Researcher: How can a small helical binder satisfy a surface that mixes charged and polar side chains with exposed hydrophobic ones? That is the problem posed by this sigma-70 family RNA polymerase sigma factor from Bacteroidota.

The target sequence: MKDKFTELLYENQGIVHKICNIYFRDRLEKEDYHQELIIQLWKAFPSFNNTSKFSTWMYRVCVNAAINITKKEKKQVTQVKLFDSNLHNLPNNDDTNCSNQEKLYEAISKLSNVDKAIITLYLDEYSYEEISEIIGISKNNTGVKIKRIKSKILKSFENGNS

The starting binder, an 88-residue minibinder: SDDEFARLARTVSAQLGALEDLLERLFAAPPAERERIYDQLLGVAWFLIILLSPEDDDSGAVARLKADGRARRRKTFNEARDFFFRNR

Structure prediction before any mutation:
């Protein structure tokens, strides 16, 4: 069991990394979030029954865990937000251009937790059917949400070119 | 229109070039810099996935541009991912 989990985790390391970059990009102690997702996967592994691919199951566990962590932190963020507000008062300088990486992550950061999960799966090239099953929404709704999310992201890049 | 196609082609070419340049930088980077470069690769690769997604009303030329772009993106990103996680 331990060797099987470690092997499957090794083959799918990118999933945890992606979820951390989407949900926890600007967090201090990023390794704590990475380790927490691994702990949640380990705790849930006895329930993995091979009816889905390990990567699909892994996404389901990690997305749920990331959403729960994010909700917990919103309750605590009032105090941290006052501190971060002081950090966000950066000097206005001539170079306001952001890298394409920063523009993408900024656009993703504005999405709801559910829309972040949808785009994470979409960016890993999951089918609409797979996304709808993982997220628990209809296939039609999945397509509508993906179209809307793509439009929001592309518009963020166009504003930099207007 | 022709202007929209040309703009898409230039944007796709620039992003693919940036992705390939980041791959070379990743291979050359000391271990301490690899995660930062890989995260830049992720951002460019993700933007390319969105930019190159097929649409029902794509012309033959747009569909070819997108398909070729998807193949280049996939090759470059897979090499980066394999390198980064193999050497952690």
């Amino acid at each position: 069991m331990k060797d099987k989990f470690t092997e499957l985790l090794y083959e799918n390391q990118g999933i945890v990394h992606k979820i951390c970059n989407i949900y926890f990009r600007d967090r201090l102690e990023k390794e704590d979030y990475h380790q927490e997702l691994i702990i949640q996967l380990w705790k849930a592994f006895p329930s993995f029954n091979n009816t889905s691919k390990f990567s699909t199951w892994m996404y389901r566990v990690c997305v749920n865990a990331a959403i729960n962590i994010t909700k917990k932190e919103k309750k605590q963020v009032t105090q941290v937000k006052l501190f971060d507000s002081n950090l966000h008062n950066l000097p206005n300088n001539d170079d306001t251009n952001c890298s394409n990486q920063e523009k993408l992550y900024e656009a993703i950061s504005k999405l709801s937790n559910v829309d972040k999960a949808i785009i994470t799966l979409y960016l890993d090239e999951y089918s609409y059917e797979e996304i709808s099953e993982i997220i628990g929404i209809s296939k039609n709704n999945t397509g509508v949400k993906i179209k809307r999310i793509k439009s929001k992201i592309l518009k963020s890049f166009e504003n930099g070119n207007s | 229109s022709d202007d929209e196609f040309a703009r898409l082609a230039r944007t796709v070419s620039a992003q693919l070039g940036a992705l390939e340049d980041l791959l070379e930088r990743l291979f050359a980077a000391p271990p301490a810099e690899r995660e930062r470069i890989y995260d830049q690769l992720l951002g460019v690769a993700w933007f390319l996935i969105i930019l190159l997604s097929p649409e029902d009303d794509d012309s033959g030329a747009v569909a070819r541009l997108k398909a070729d772009g998807r193949a280049r993106r996939r090759k470059t990103f897979n090499e980066a991912r394999d390198f980064f996680f193999r050497n952690r």

Modeller: All structures and outcomes here are model predictions, not measurements. The binder's second helix supplies most of the interface, from target H17 to target F157, helped by the following loop and third helix. Each candidate is compared with the parent sequence, the best design so far.

Researcher: Take D39E/R86L. Binder D39, in helix 2, hydrogen-bonds to target H17 and N21, while R86, in helix 3, grazes target Y10. What happens to binding?

Modeller: Predicted binding decreases. E39 trades those hydrogen bonds for a salt bridge with target K30, and L86 remains peripheral. The shorter aspartate may fit its polar partners better, though the substitutions aren't separated.

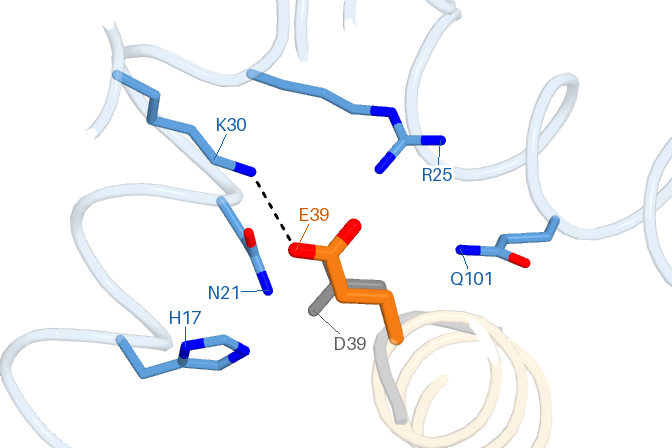
D39E near target H17, N21 and K30, with the old side chain gray, the new one orange and target residues blue. Only one of the repeated predictions is pictured each time, with dashes for its possible hydrogen bonds; the text counts only contacts that most of the models share.

Researcher: In helix 2, Q40 brushes target Q101 and V44 has no stable partner. True or false: Q40K/V44T changes binding very little.

Modeller: True, as predicted. K40 rests against Q101 and T44 still lacks a partner, so both positions seem marginal. The parent sequence stays.

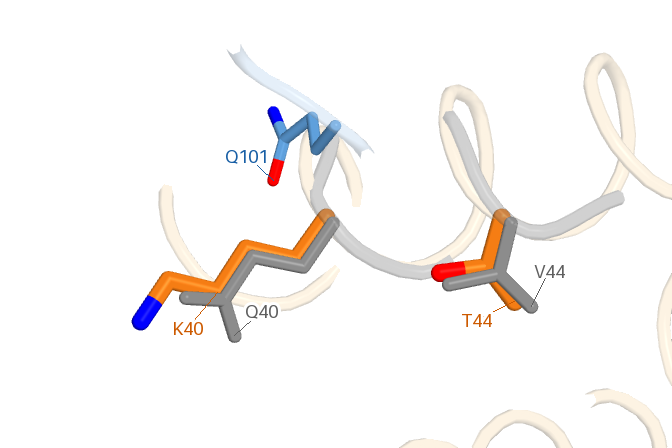
Q40K/V44T beside target Q101.

Researcher: Also in helix 2, L42 lightly touches target H17, K18, N21 and Y105, and F47 packs against target F157. Does L42Y/F47L weaken binding?

Modeller: Yes, greatly, in the prediction. Y42 packs against and hydrogen-bonds to K18, and L47 retains F157. These contacts don't explain the drop, though tyrosine may be too bulky there.

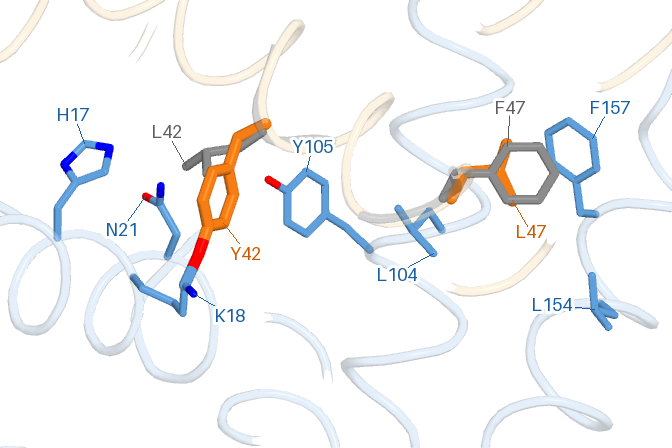
L42Y/F47L with target K18, Y105 and F157.

Researcher: Next is F47Y/I50T. F47 meets target F157, and I50, a turn along, sits against target L123, K150, I153 and L154. Does this candidate hold on more tightly?

Modeller: Seemingly not; its predicted grip loosens sharply. No reliable bound arrangement emerges. Both substitutions add hydroxyls at a largely hydrophobic patch, where burying them is probably costly.

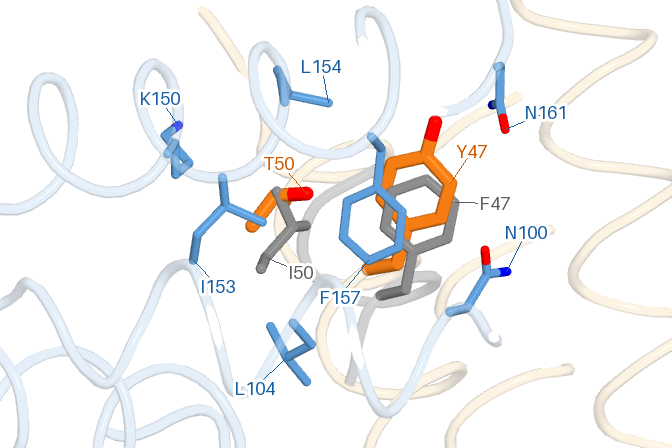
F47Y/I50T with target K150, I153, L154 and F157.

Researcher: F47Y/R88F alters the same F157 contact and the binder's last residue, which skims target Q13, H17 and H34. Does it compromise recognition?

Modeller: Yes, predicted recognition suffers. Y47 touches target N100 as well as F157, and F88 lies against Q13. Both tyrosine-47 candidates fare poorly, hinting that the hydroxyl is unwelcome, but neither isolates it.

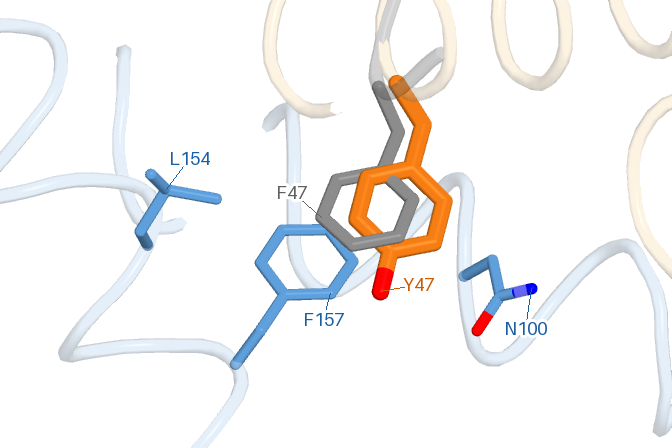
F47Y with target N100, L154 and F157.

Researcher: I49, in helix 2, contacts target L123, and F85, in helix 3, covers target Q13, G14 and H17. Does I49M/F85W tighten or loosen the complex?

Modeller: It loosens the modelled complex. M49 adds target E125 and W85 keeps the same partners, so the cause is unclear. Binder F84 leaves H17, but that also happens with the neutral Q40K/V44T.

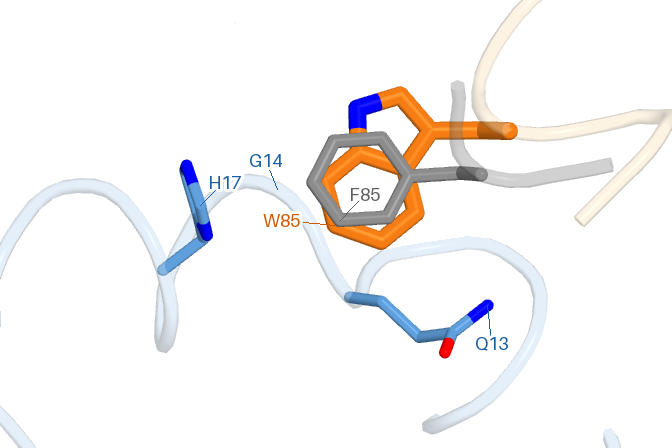
F85W with target Q13, G14 and H17.

Researcher: Consider L42E/W46M. L42 sits loosely near target K18, while W46, midway along helix 2, spans target K18, I22, L104, Y105 and L123. What happens to binding?

Modeller: Predicted binding increases, and this becomes the parent sequence. E42 lies against K18, offering a complementary charge. M46 keeps L104, Y105 and L123, and its flexible chain may fit more easily than a rigid indole. Either substitution could be responsible.

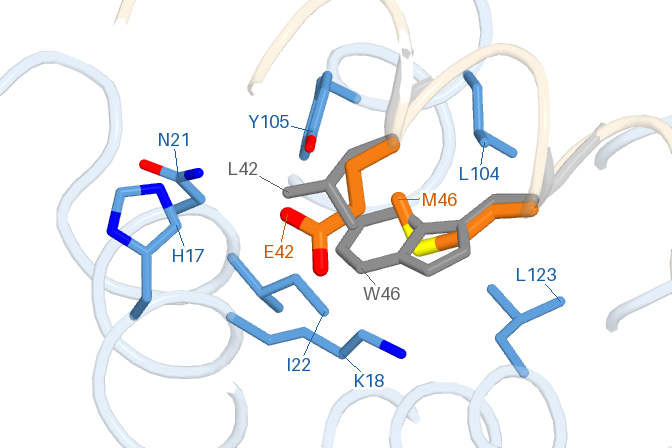
L42E/W46M with target K18, L104, Y105 and L123.

Researcher: Q15, in helix 1, hardly reaches target N97 and N100, and I50 now contacts target L123, I153 and L154. True or false: Q15E/I50L changes binding very little.

Modeller: False; predicted binding improves, and both substitutions join the parent sequence. E15 hydrogen-bonds to N100, and L50 settles against target K150. The new bond may help, as may leucine's greater preference for helices.

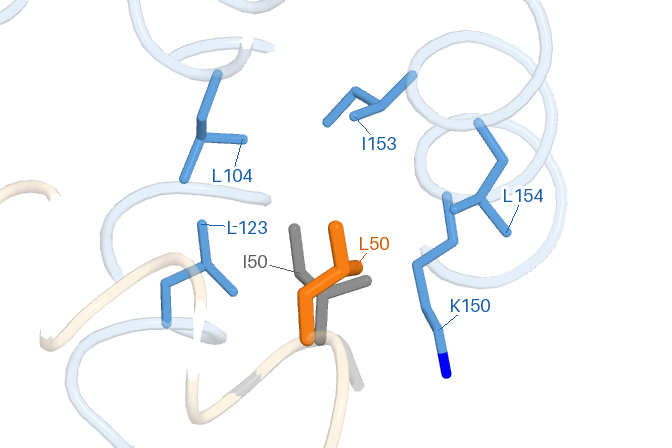
I50L with target L123, K150, I153 and L154.

Researcher: Q40 still brushes target Q101, and F47 now meets target N100 and F157. Does Q40K/F47L weaken binding?

Modeller: No, predicted binding looks unaffected, and the parent sequence stays. K40 leans on Q101 and L47 keeps both partners. A ring seems optional at 47, which casts suspicion on L42Y in the earlier pairing, although the background differs.

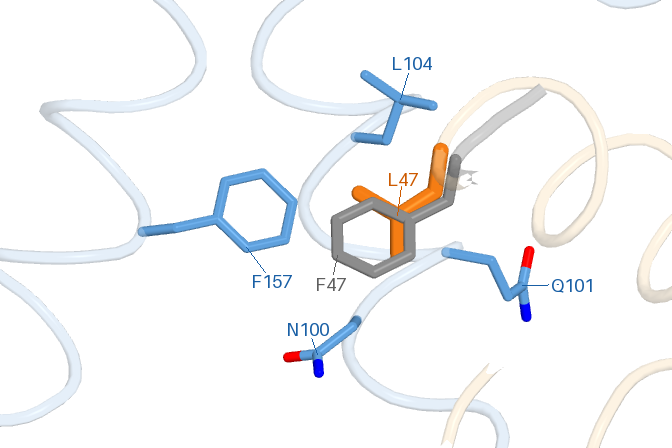
F47L with target N100 and F157.

Researcher: In helix 2, E35 rests on target H17, and G43 just reaches target Q101, L104 and Y105. Does the E35R/G43K candidate hold on more tightly?

Modeller: Seemingly not; its modelled grip is much looser. R35 and K43 form salt bridges with target E31 and E102, respectively, but the binder's E15 loses N100 and its E42 loses a salt bridge to K18. Lysine in glycine's small space may displace the helix.

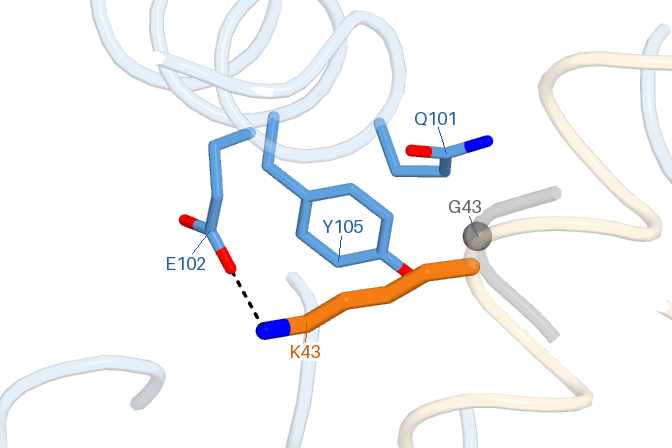
G43K with target Q101, E102 and Y105.

Researcher: F47 contacts target N100 and F157, and I49 contacts target L123 and E125. Does F47A/I49T compromise recognition?

Modeller: No, predicted recognition is about the same, so the parent sequence stands. A47 keeps both partners and T49 keeps L123. Some polar bonds go, but binder L50 gains target Y122 and I153, and binder L51 gains target L154, which may compensate.

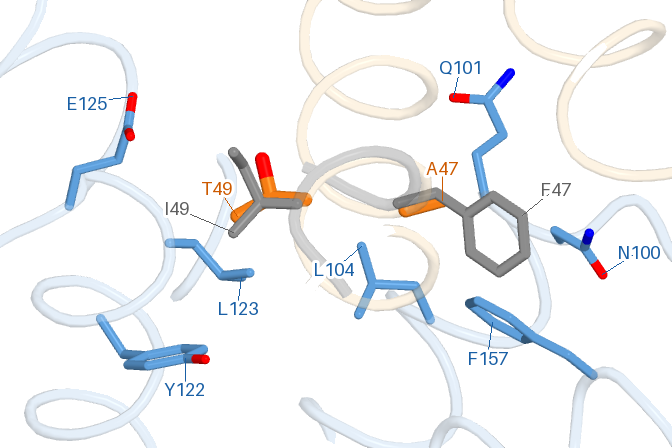
F47A/I49T with target N100, L123, E125 and F157.

Researcher: E35H/F47D changes the residue on target H17 and the one on target N100 and F157. Does it tighten or loosen the complex?

Modeller: It loosens the modelled complex severely, leaving no trustworthy placement. A carboxylate against hydrophobic F157 is a plausible cause, though H35 may contribute.

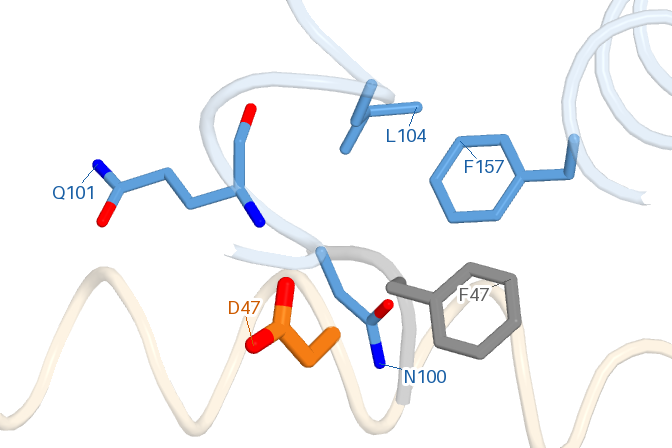
F47D with target N100, L104 and F157.

Researcher: Now M46W/R74K. M46 lies on target Y105 and L123, and R74, in helix 3, forms a salt bridge with target E125. What happens to binding?

Modeller: Predicted binding decreases. W46 touches more of the target, including I22, I108 and T120, and hydrogen-bonds to D124. However, K74 loses E125, and binder D39 loses its backbone hydrogen bond with target Y105. Broader contact apparently doesn't offset these losses.

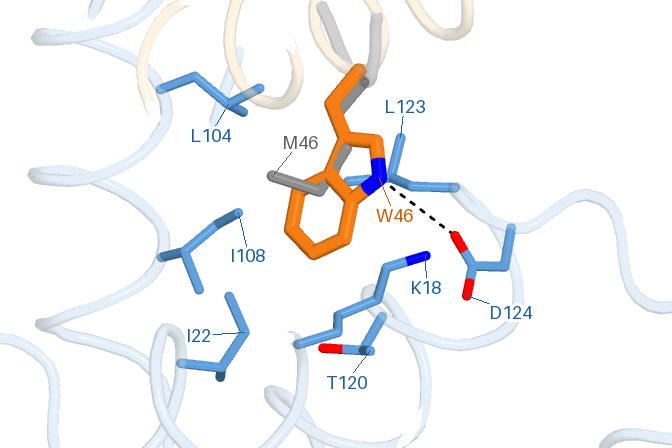
M46W with target I22, I108, L123 and D124.

Researcher: E35 rests on target H17, and R73, in helix 3, also pairs with target E125. True or false: E35N/R73W changes binding very little.

Modeller: False; predicted binding deteriorates. N35 has no lasting contact, and W73 meets E125 without a complementary charge. Binder R81 gains a salt bridge to target D124, seemingly not enough. Either substitution could carry the cost.

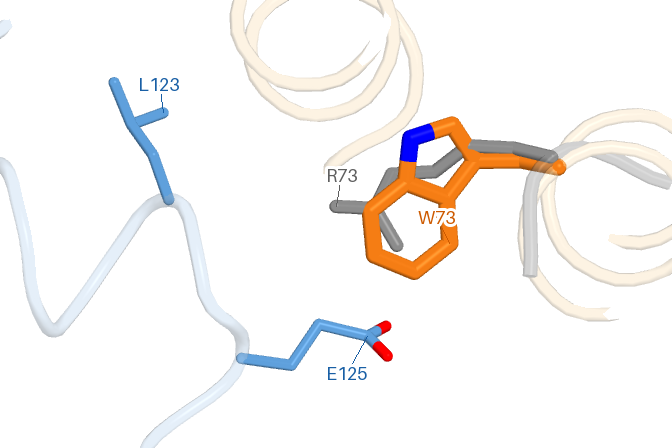
R73W with target L123 and E125.

Researcher: E42 forms a salt bridge with target K18, as R73 does with target E125. Does E42L/R73P weaken binding?

Modeller: No, predicted binding looks unaffected, and the parent sequence remains. L42 contacts K18 and target N21, while P73 has no steady partner. Binder S53 and the backbone of P54 gain hydrogen bonds to target K150, perhaps compensating. Neither salt bridge appears indispensable.

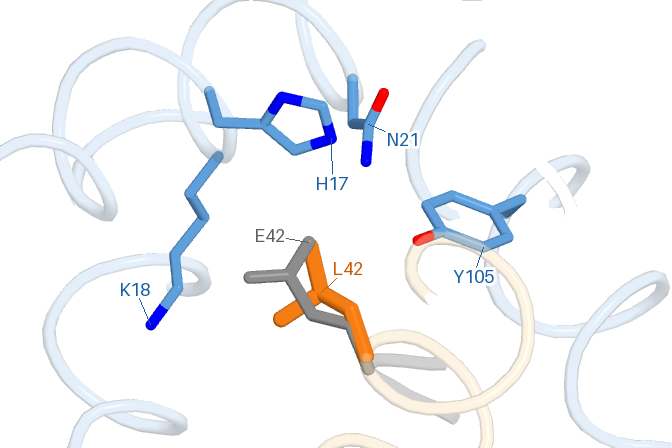
E42L with target K18 and N21.

Researcher: E15 hydrogen-bonds to target N100, and M46 lies on target Y105 and L123. Does the E15K/M46W candidate hold on more tightly?

Modeller: Seemingly not; its predicted grip loosens greatly. K15 only grazes N100. W46 again spreads widely, and the D39 backbone again loses Y105. Both returns to tryptophan rank lower, suggesting that methionine fits better, though each has a second substitution.

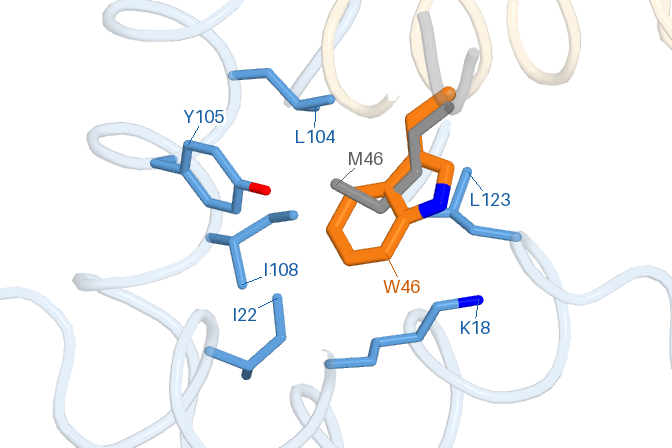
M46W with target K18, I22, Y105 and L123.

Researcher: E35 contacts target H17, and L50 contacts target K150. Does E35R/L50I compromise recognition?

Modeller: Yes, predicted recognition is compromised. R35 keeps H17 but approaches the like charge of target K30, which may repel it. I50 regains target L123, I153 and L154, while binder E42 loses its salt bridge.

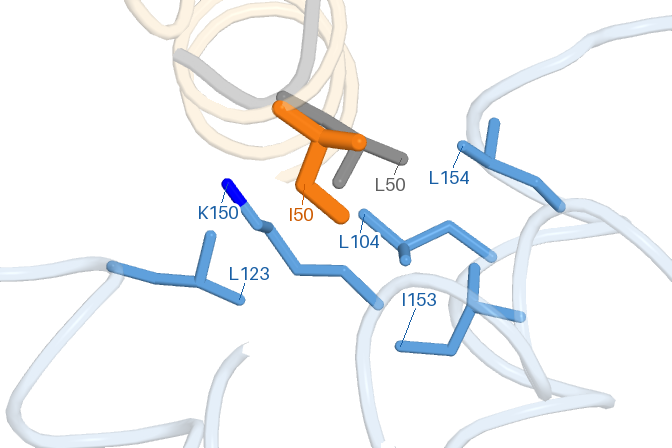
L50I with target L123, K150, I153 and L154.

Researcher: E42L/L50I replaces the residues on target K18 and K150. Does it tighten or loosen the complex?

Modeller: It loosens the modelled complex markedly. L42 touches K18 without a salt bridge, and I50 contacts target Y122, L123, K150, I153 and L154. Since E42L is tolerated alongside R73P, isoleucine is the likelier culprit; its branch near the backbone may seat the helix less well.

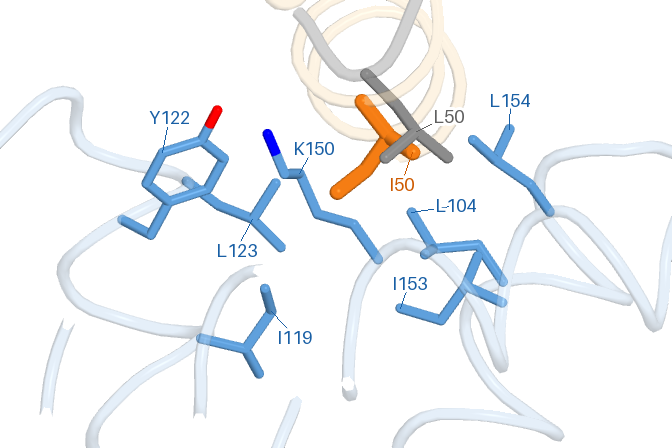
L50I with target Y122, L123, K150 and I153.

Researcher: Which design is best overall?

Modeller: The parent sequence carrying Q15E/L42E/W46M/I50L. It is predicted to bind far better than the start, with a confidently modelled interface.

Its sequence: SDDEFARLARTVSAELGALEDLLERLFAAPPAERERIYDQLEGVAMFLILLLSPEDDDSGAVARLKADGRARRRKTFNEARDFFFRNR

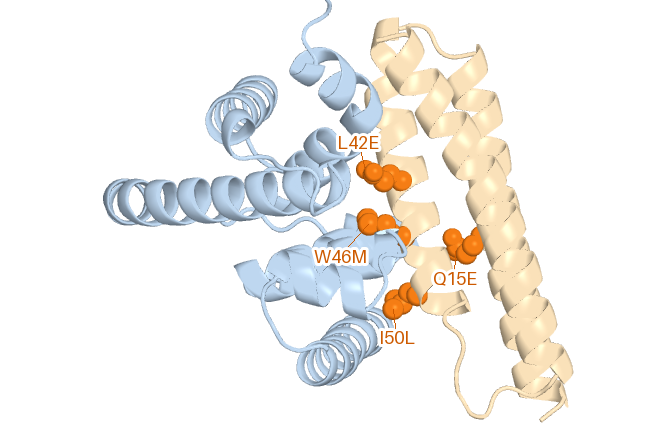
The final complex, with the target pale blue, the binder pale orange and side chains that differ from the start as orange spheres.

Researcher: What does this target want from a binder?

Modeller: Substitutions come in pairs, so individual preferences are inferences. The predictions favor a nonpolar center on helix 2: methionine at 46 against target Y105 and L123, leucine at 50 against target K150, and phenylalanine, leucine or alanine at 47 against target F157.

Around it, they favor acidic binder residues: E15 for target N100, E35 and D39 for H17 and N21, and, less strictly, E42 for K18. Binder Y38, F84 and F85 cover target H17, E55 pairs with target K150, and R73 and R74 pair with target E125, though R73 can be replaceable.

They disfavor positive charge at 15 and 35, tyrosine at 42, lysine replacing G43, tryptophan at 46, tyrosine or aspartate at 47, and isoleucine or threonine at 50. Here, a side chain's fit seems to matter more than how much of the target it touches.